# Fitting an antibody to a BsuPI domain protein

The binder covers a surface of strands and adjoining loops, where arginines and glutamines lie among hydrophobic side chains. This surface belongs to an intracellular proteinase inhibitor BsuPI domain-containing protein from unclassified Gemmatimonadota.

Target sequence: MAIRLPVLLLLAAFMTDTACSHRRRPASLSEPPADVTLQVTNHNFLDVTVFVLYDGQRMRMGLATGSSTQSFTIPGRLVAQSHDIMLLGDPIGSSERVRTQLFTVHPGQRIEWTLETDLRQSSVGVY

Starting antibody Fv: VH: EVQLVESGAEVKKPGSSVKVSCKASGYTFSKYVIHWVRQAPGQGLEWMGGITTNLGKTYYAQKFQGRVTITADESTSTAYMELSSLRSEDTAVYYCARDYVTGNDAFDVWGQGTTVTVSS VL: QSALTQPASVSGSLGQSVTISCTGTSSDIGGWGFVSWYQQHPGKAPNLMIYESNRASGVSNRFSGSKSGNTASLTISGLQAEDEADYYCSSYSDGGQYVFGGGTKLTVL

Predicted starting complex, target first:
């Protein structure tokens, strides 16, 4: 069932979910932006603290433990406001940080960041 | 052996455009960013822009926004920089340089430089 | 945005040490900027020497980089004649712009 329910309202947007009828249904005509999944595969032996950099600010995502894969959630509202971000990795026990170039991501996409033993060989993809 | 080889020297008239090529070899082209840096005679280094080849993102120095176009062709491992509306102050050596996609501000391999002379 | 300031020249005698400064803003150096140093001999392309506090492959341990606050420093110890060159710092500033310092000519006396 496609857009199951209109939303009324923007107009058309009257196709919101709850079919049904009284005024409570078309209260909101927009959905919040979908979150972005950040998957970090850490091939390094050091634990890496992961940050998202945006608009001159940073958000600490958490720790990607050595030799593991860890997923983090970037709030969709963050990338809806600013589509261009960088990722920063700060290994515990090393002064050699790793950072991506500025890249574009949209709500609902998935980022795969693979950290290598030589951090300069690391790669990032957006899907 | 990792190399960036640039196209040959150019002599251009004011108001025209120049397109410099940068052929990469010896490494996986899609794992790196290609940057363009110029140097006027007797002057310092000036970043112009770059392209993230696997993500398709281009970025330009504010000074050159609207005049510079950077592209890449993965099938030939070649990046290009085109500068339009040339003026005499655009006379410079134009370098390409690579940086990792997961970069750390390190331009570790440079082309040999392309001299562009703009004169009437 | 030539936001990075370097002295125009420095000099030192053979065997001595010199330090070249590179001063920017918190968004260039003091915050999230990754700072690198390049050496350029006349007529040649620049050559990466230091990225953050790490030496590039093949670079002598006489070269070291550090930063404190909004200033990065390149220190060259045991000066040799071949160290005479131009030196540039760079950073990736806020907003996705790479910037270079104005360059410093090192003269070895």
């Amino acid at each position: 069932m496609a857009i199951r329910l209109p939303v009324l309202l923007l107009l058309a947007a009257f196709m919101t979910d709850t079919a049904c009828s009284h005024r409570r249904r078309p209260a909101s005509l927009s959905e919040p932006p979908a979150d972005v999944t950040l998957q970090v595969t850490n091939h390094n032996f050091l634990d890496v603290t992961v940050f998202v950099l945006y608009d001159g600010q940073r958000m600490r995502m958490g720790l990607a433990t050595g030799s593991s894969t860890q997923s983090f959630t970037i709030p969709g509202r963050l990338v809806a406001q600013s589509h261009d971000i960088m990722l920063l990795g700060d290994p515990i026990g090393s002064s050699e940080r790793v950072r991506t170039q500025l890249f574009t991501v949209h709500p609902g996409q998935r980022i795969e960041w693979t950290l290598e033993t030589d951090l300069r060989q690391s790669s990032v993809g957006v899907y | 052996e990792v190399q960036l080889v640039e196209s040959g020297a150019e002599v251009k008239k004011p108001g025209s455009s120049v397109k410099v090529s940068c052929k990469a070899s010896g490494y996986t082209f899609s794992k790196y960013v290609i940057h363009w840096v110029r140097q006027a005679p007797g002057q310092g280094l000036e970043w112009m822009g770059g392209i993230t080849t696997n993500l398709g993102k281009t970025y330009y120095a504010q000074k050159f926004q609207g005049r510079v176009t950077i592209t890449a062709d993965e099938s030939t491992s070649t990046a290009y920089m085109e500068l339009s509306s040339l003026r005499s102050e655009d006379t410079a050596v134009y370098y390409c340089a690579r940086d990792y996609v997961t970069g750390n501000d390190a331009f570790d391999v440079w082309g040999q430089g392309t001299t562009v002379t703009v004169s009437s | 945005q030539s936001a990075l300031t370097q002295p125009a020249s420095v000099s030192g005698s053979l065997g001595q040490s010199v330090t070249i400064s590179c001063t920017g803003t918190s968004s260039d150096i003091g915050g999230w900027g990754f700072v690198s140093w390049y050496q350029q001999h006349p007529g040649k392309a620049p050559n990466l020497m230091i990225y953050e506090s790490n030496r590039a492959s093949g670079v002598s341990n006489r070269f070291s980089g550090s930063k404190s606050g909004n200033t990065a420093s390149l220190t060259i110890s045991g000066l040799q004649a071949e160290d005479e060159a131009d030196y540039y710092c760079s950073s990736y500033s806020d907003g996705g712009q790479y910037v270079f310092g104005g360059g410093t000519k090192l003269t070895v006396l």

Numbering runs sequentially along each chain and follows no antibody scheme. Every structure and outcome here is computed, and none comes from an experiment. Each variant is built from and compared with the working design, the best one so far.

## 1. Heavy T102 and light Y98

Heavy T102, in CDR-H3, rests against target V98, T100 and S122 and hydrogen-bonds to the S122 backbone. Light Y98, in CDR-L3, hydrogen-bonds to target Q101. What follows from T to F at heavy position 102 with Y to E at light position 98?

Prediction: The variant ranks worse and cannot be placed reliably on the target. Crowding by phenylalanine or loss of the tyrosine contact could be responsible.

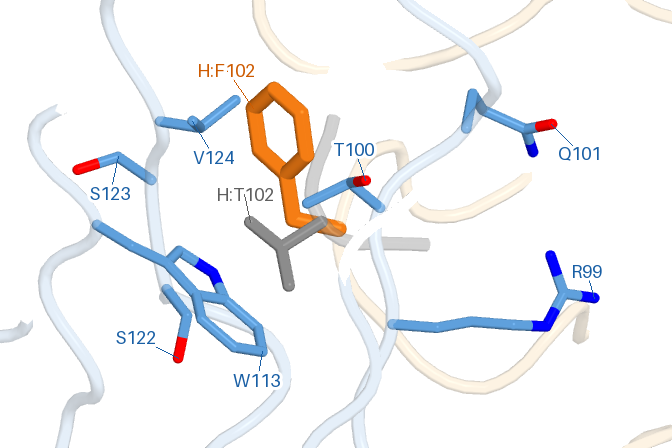
T to F at heavy position 102, with the old side chain gray, the new one orange and target residues, including T100, W113 and S122, blue. Each close-up shows one of several predicted models, with close polar atoms joined by dashes; the description keeps to bonds found in a majority of the models.

## 2. Heavy T102

Threonine meets the target S122 backbone with a hydrogen bond, and tyrosine also carries a hydroxyl. How does T to Y at heavy position 102 fare alone?

Prediction: Predicted affinity decreases, and no dependable binding arrangement emerges. The ring probably needs too much room and holds its hydroxyl too far out.

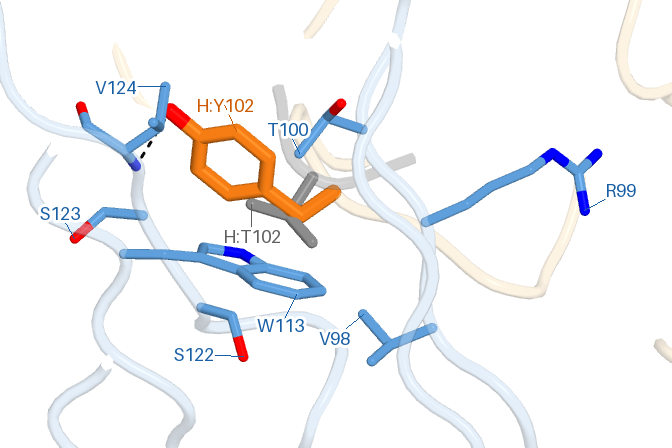
T to Y at heavy position 102, beside target V98, T100 and S122.

## 3. Heavy K31 and L55

Heavy K31, in CDR-H1, grazes target Q121, while heavy L55, in CDR-H2, lies against target F103. What comes of K to N at position 31 with L to Q at position 55?

Prediction: The pair is predicted to be damaging, and its placement is uncertain. Polar glutamine may suit the target's aromatic ring less well than leucine, though the two substitutions are not separated.

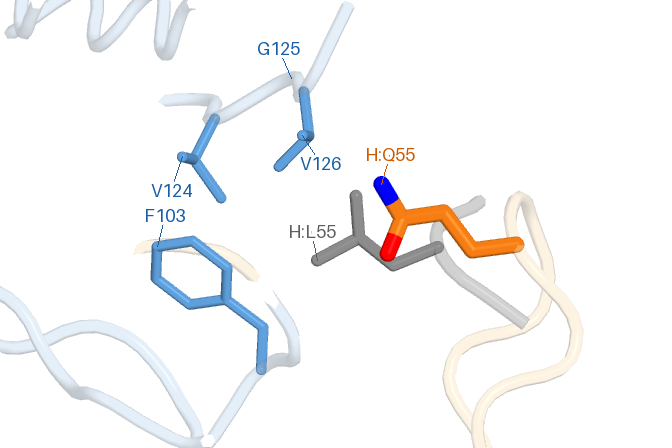
L to Q at heavy position 55, overlaid on the earlier design's pose near target F103 and V124.

## 4. Heavy L55

What does L to D at heavy position 55 do, where leucine touches target F103?

Prediction: This is a predicted loss, with no trustworthy contacts to inspect. Aspartate likely gives up hydrophobic packing and brings a charge that is costly to bury.

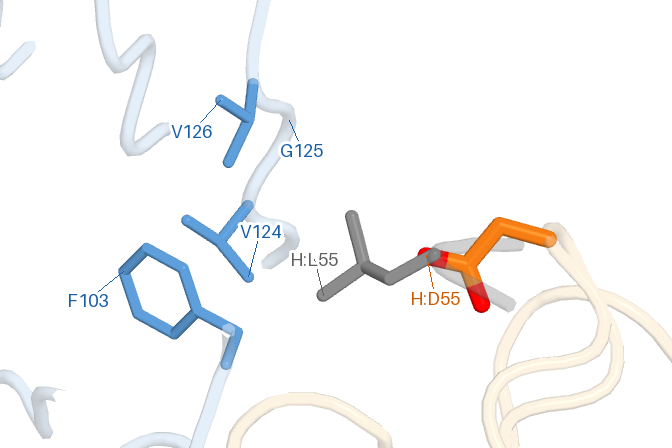
L to D at heavy position 55, near target F103, V124 and V126.

## 5. Heavy L55 and T102

Heavy L55 meets target F103, and heavy T102 meets target V98, T100 and S122. How does the model judge L to F at position 55 with T to K at position 102?

Prediction: The variant is less likely to bind, by the model, and has no well-defined pose. Lysine may be too long for the threonine site, and phenylalanine's own effect remains unknown.

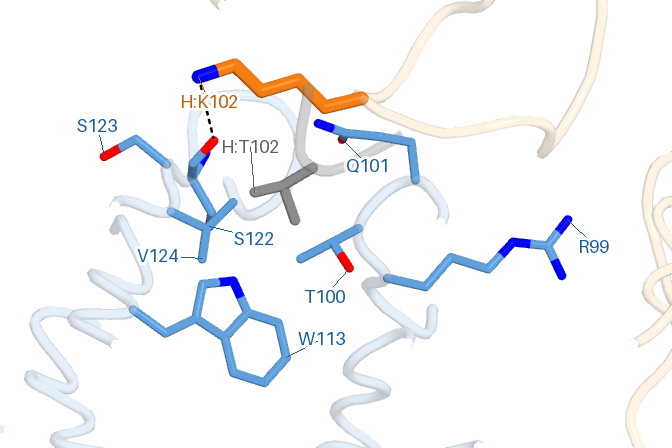
T to K at heavy position 102, with target T100, W113 and S122.

## 6. Heavy K31 and D105

Heavy K31 brushes target Q121, and heavy D105, in CDR-H3, forms a salt bridge with target R99. What about K to T at position 31 with D to E at position 105?

Prediction: Together they rank worse, leaving the complex uncertain. Glutamate keeps the charge, but its extra methylene could misalign the bridge. Removing the lysine, as variant 3 also does, may matter too.

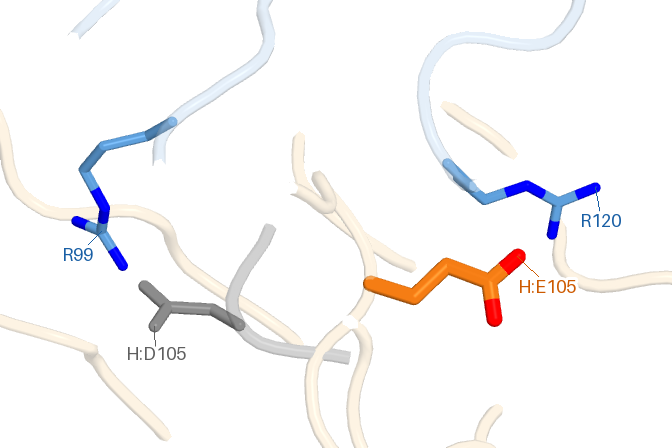
D to E at heavy position 105, overlaid on the earlier design's pose beside target R99 and R120.

## 7. Heavy T52

Heavy T52, in CDR-H2, only just reaches target Q101. What is the effect of T to H at position 52?

Prediction: The substitution is predicted to be tolerated, ranking about the same, and is not kept. Histidine makes no lasting target contact, suggesting that this side chain contributes little.

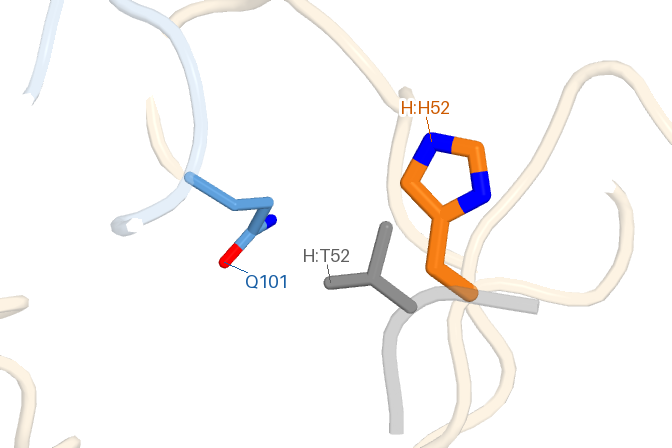
T to H at heavy position 52, with target Q101.

## 8. Heavy T102

How does T to L at heavy position 102 fare, putting an aliphatic side chain where threonine contacts target V98, T100 and S122?

Prediction: Predicted affinity decreases, and the model settles on no convincing pose. Leucine is larger and lacks a hydroxyl, so it may cost both fit and hydrogen bonding.

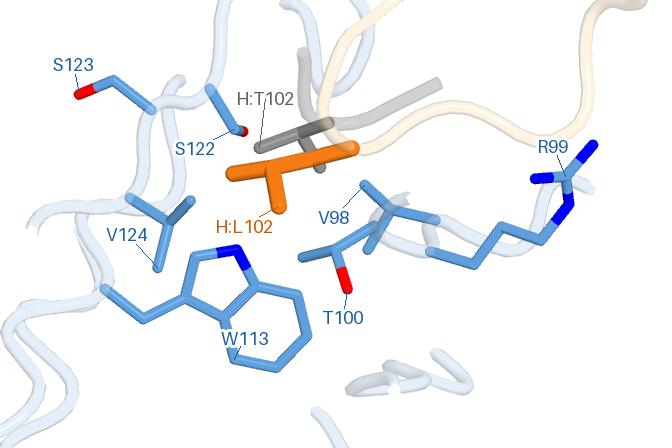
T to L at heavy position 102, among target V98, T100 and S122.

## 9. Light E52

Light E52, in CDR-L2, makes a salt bridge with target R97. What happens with E to Y at position 52?

Prediction: The result is a predicted loss, so the starting sequence remains the working design. The new contacts are unclear, but neutral tyrosine presumably cannot replace the charge pairing.

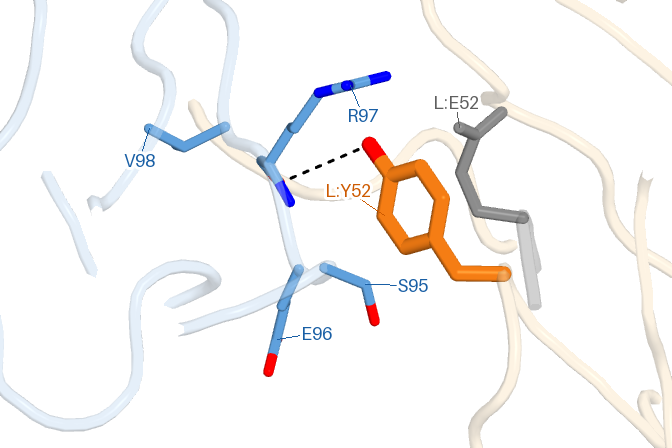
E to Y at light position 52, beside target E96 and R97.

## 10. Heavy Y100 and light G96

Heavy Y100, in CDR-H3, lies along target R120 and Q121 and hydrogen-bonds to the latter. Light G96, in CDR-L3, skims target L102. What follows from Y to R at heavy position 100 with G to N at light position 96?

Prediction: The variant ranks far better and becomes the working design. Heavy R100 keeps the packing and hydrogen-bonds to the backbone of target R120 and S122, while its own backbone bonds to target R99 and Q101. Light N96 makes only marginal contact with target L102.

Nearby, heavy D99 gains a salt bridge with target R99, and heavy T102 gains hydrogen bonds to target W113 and the target R99 backbone. Arginine is well suited to donating hydrogen bonds to backbone carbonyls and may seat the whole loop better, although neither substitution is tested alone.

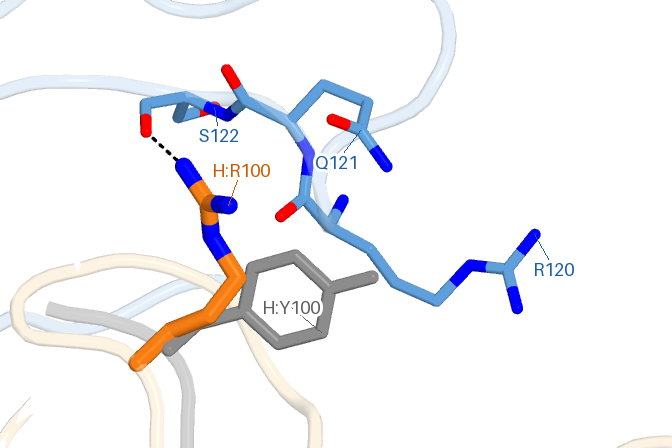
Y to R at heavy position 100, with target R120, Q121 and S122.

## 11. Heavy G56

Heavy G56, in CDR-H2, has no consistent contact with the target. What does G to D at position 56 do?

Prediction: Predicted affinity increases, and the substitution joins the working design. Aspartate has no consistent target partner either, so the contacts do not explain the gain.

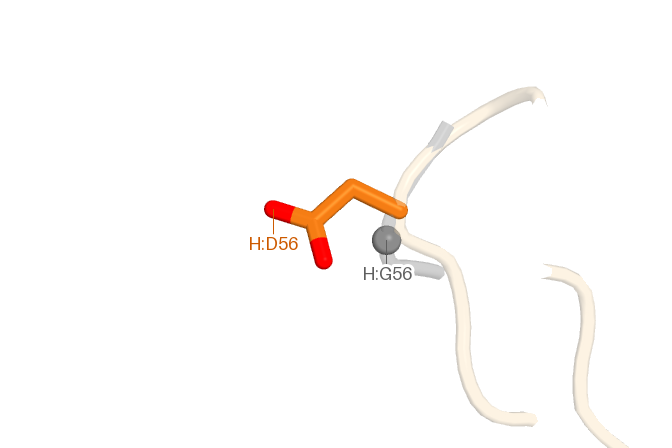
G to D at heavy position 56, with no target residue close enough to draw.

## 12. Heavy V101

Heavy V101, in CDR-H3, shares a backbone-to-backbone hydrogen bond with target Q101. How does V to D at position 101 turn out?

Prediction: It brings a large predicted loss, with no reliable pose. Valine favors an extended backbone, so aspartate may disturb the pairing or place a charge where little water can reach it.

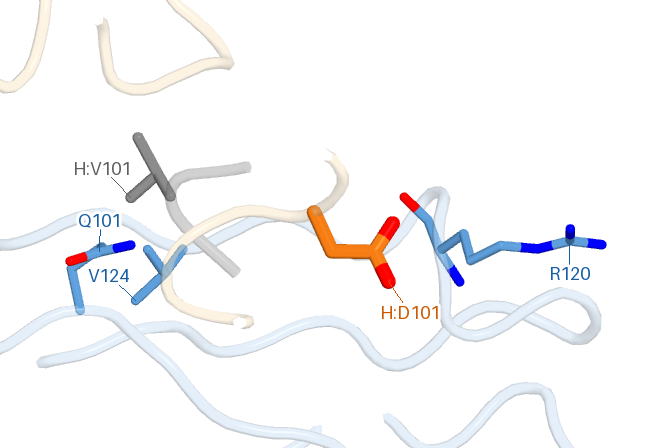
V to D at heavy position 101, overlaid on the earlier design's pose near target Q101, R120 and V124.

## 13. Light S93

Light S93, in CDR-L3, makes a glancing contact with target M86. What comes of S to G at position 93?

Prediction: The ranking is essentially unchanged, and the working design keeps serine. Glycine has no stable target contact. Heavy D105 now touches target R120 and light W32 touches target F51, apparently without net benefit.

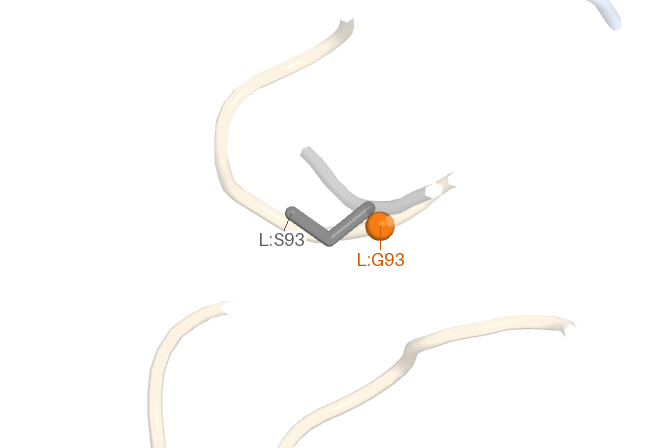
S to G at light position 93, with no target residue within drawing range.

## 14. Heavy T102

In the working design, heavy T102 nestles against target T100, S122, S123 and V124, hydrogen-bonding to target W113 and the target R99 backbone. What about T to R at position 102?

Prediction: The variant is far less likely to bind, by the model, and its placement is unresolved. Like the other replacements here, arginine is larger than threonine and probably overfills the site.

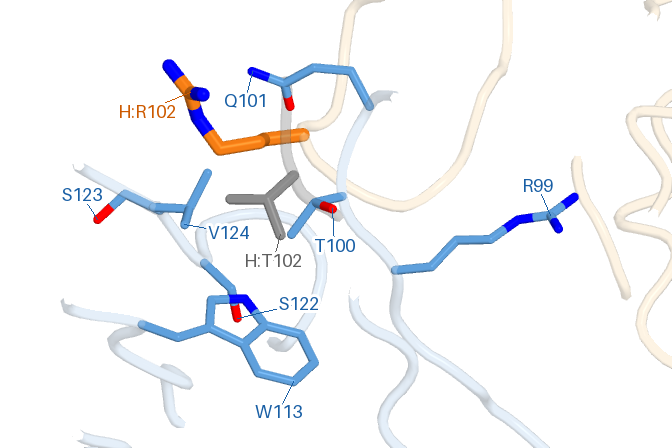
T to R at heavy position 102, among target R99, W113 and V124.

## 15. Heavy N54 and L55

In CDR-H2, heavy N54 hydrogen-bonds to the backbone of target V124, and heavy L55 now touches target F103 and V124. What follows from N to F at position 54 with L to V at position 55?

Prediction: The pair ranks far worse. Heavy F54 lies against target V124 without the hydrogen bond, heavy V55 loses steady contact, and heavy R100 loses its backbone bond to target Q101. Phenylalanine's lack of a polar group and valine's shorter reach may both contribute.

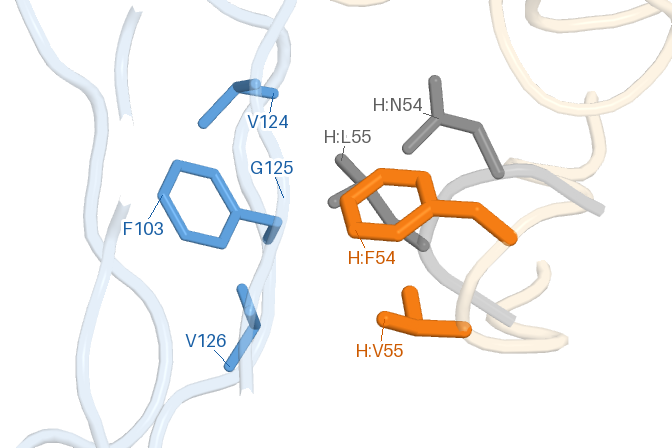
N to F at heavy position 54 and L to V at heavy position 55, near target F103 and V124.

## 16. Heavy D99 and V101

In CDR-H3, heavy D99 pairs with target R99 and hydrogen-bonds to target Q101, whose backbone bonds to that of heavy V101. How does D to T at position 99 fare with V to I at position 101?

Prediction: The combination is predicted to be damaging. Both new residues keep their bonds to target Q101, but heavy R100 loses its own, and the salt bridge disappears. The missing charge is a plausible cause, though isoleucine's extra bulk cannot be excluded.

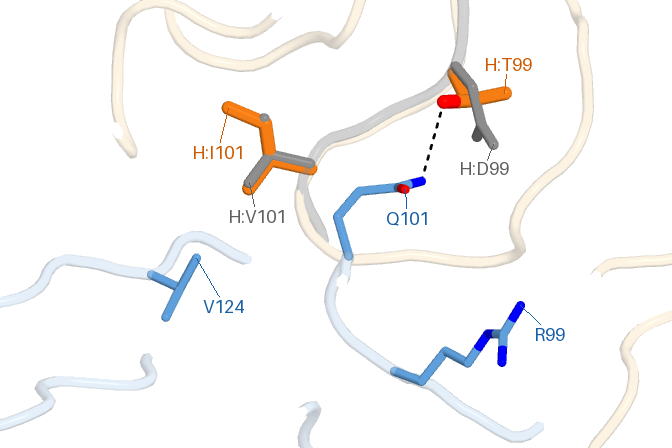
D to T at heavy position 99 and V to I at heavy position 101, with target R99, Q101 and V124.

## The resulting design

Variant 11 is the best overall and ranks far better than the start, with a confidently predicted interface. It carries Y to R at heavy position 100, G to D at heavy position 56 and G to N at light position 96.

Final sequence: VH: EVQLVESGAEVKKPGSSVKVSCKASGYTFSKYVIHWVRQAPGQGLEWMGGITTNLDKTYYAQKFQGRVTITADESTSTAYMELSSLRSEDTAVYYCARDRVTGNDAFDVWGQGTTVTVSS VL: QSALTQPASVSGSLGQSVTISCTGTSSDIGGWGFVSWYQQHPGKAPNLMIYESNRASGVSNRFSGSKSGNTASLTISGLQAEDEADYYCSSYSDGNQYVFGGGTKLTVL

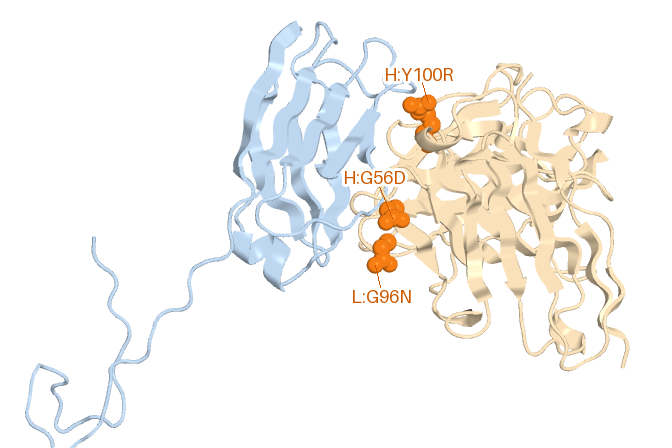
The whole final complex, with the target pale blue, the binder pale orange and side chains that differ from the start as orange spheres.

## What does this target want from a binder?

The predictions favor a CDR-H3 that pairs with the backbone of target R99 and Q101 through heavy G103 and V101. Around that pairing, they favor aspartate at heavy 99 for target R99, arginine at heavy 100 to reach the backbone of target R120 and S122, and small, hydrogen-bonding threonine at heavy 102. The arginine's predicted gain is shared with light N96, while heavy D56 helps for reasons the contacts do not reveal.

On the flanks, the modelled interface uses polar heavy N54 at the target V124 backbone, hydrophobic heavy L55 against target F103, and acidic light E52 opposite target R97. Heavy K57 pairs with target D84, and aromatic light W32, F34 and Y92 cover target L53, M86 and L88, though these binder positions are never varied.

The predictions argue against larger side chains at heavy 102, aspartate at heavy 55 or 101, and trading the acid at light 52 for tyrosine. Paired substitutions also suggest, less firmly, leaving heavy N54, D99 and D105 in place.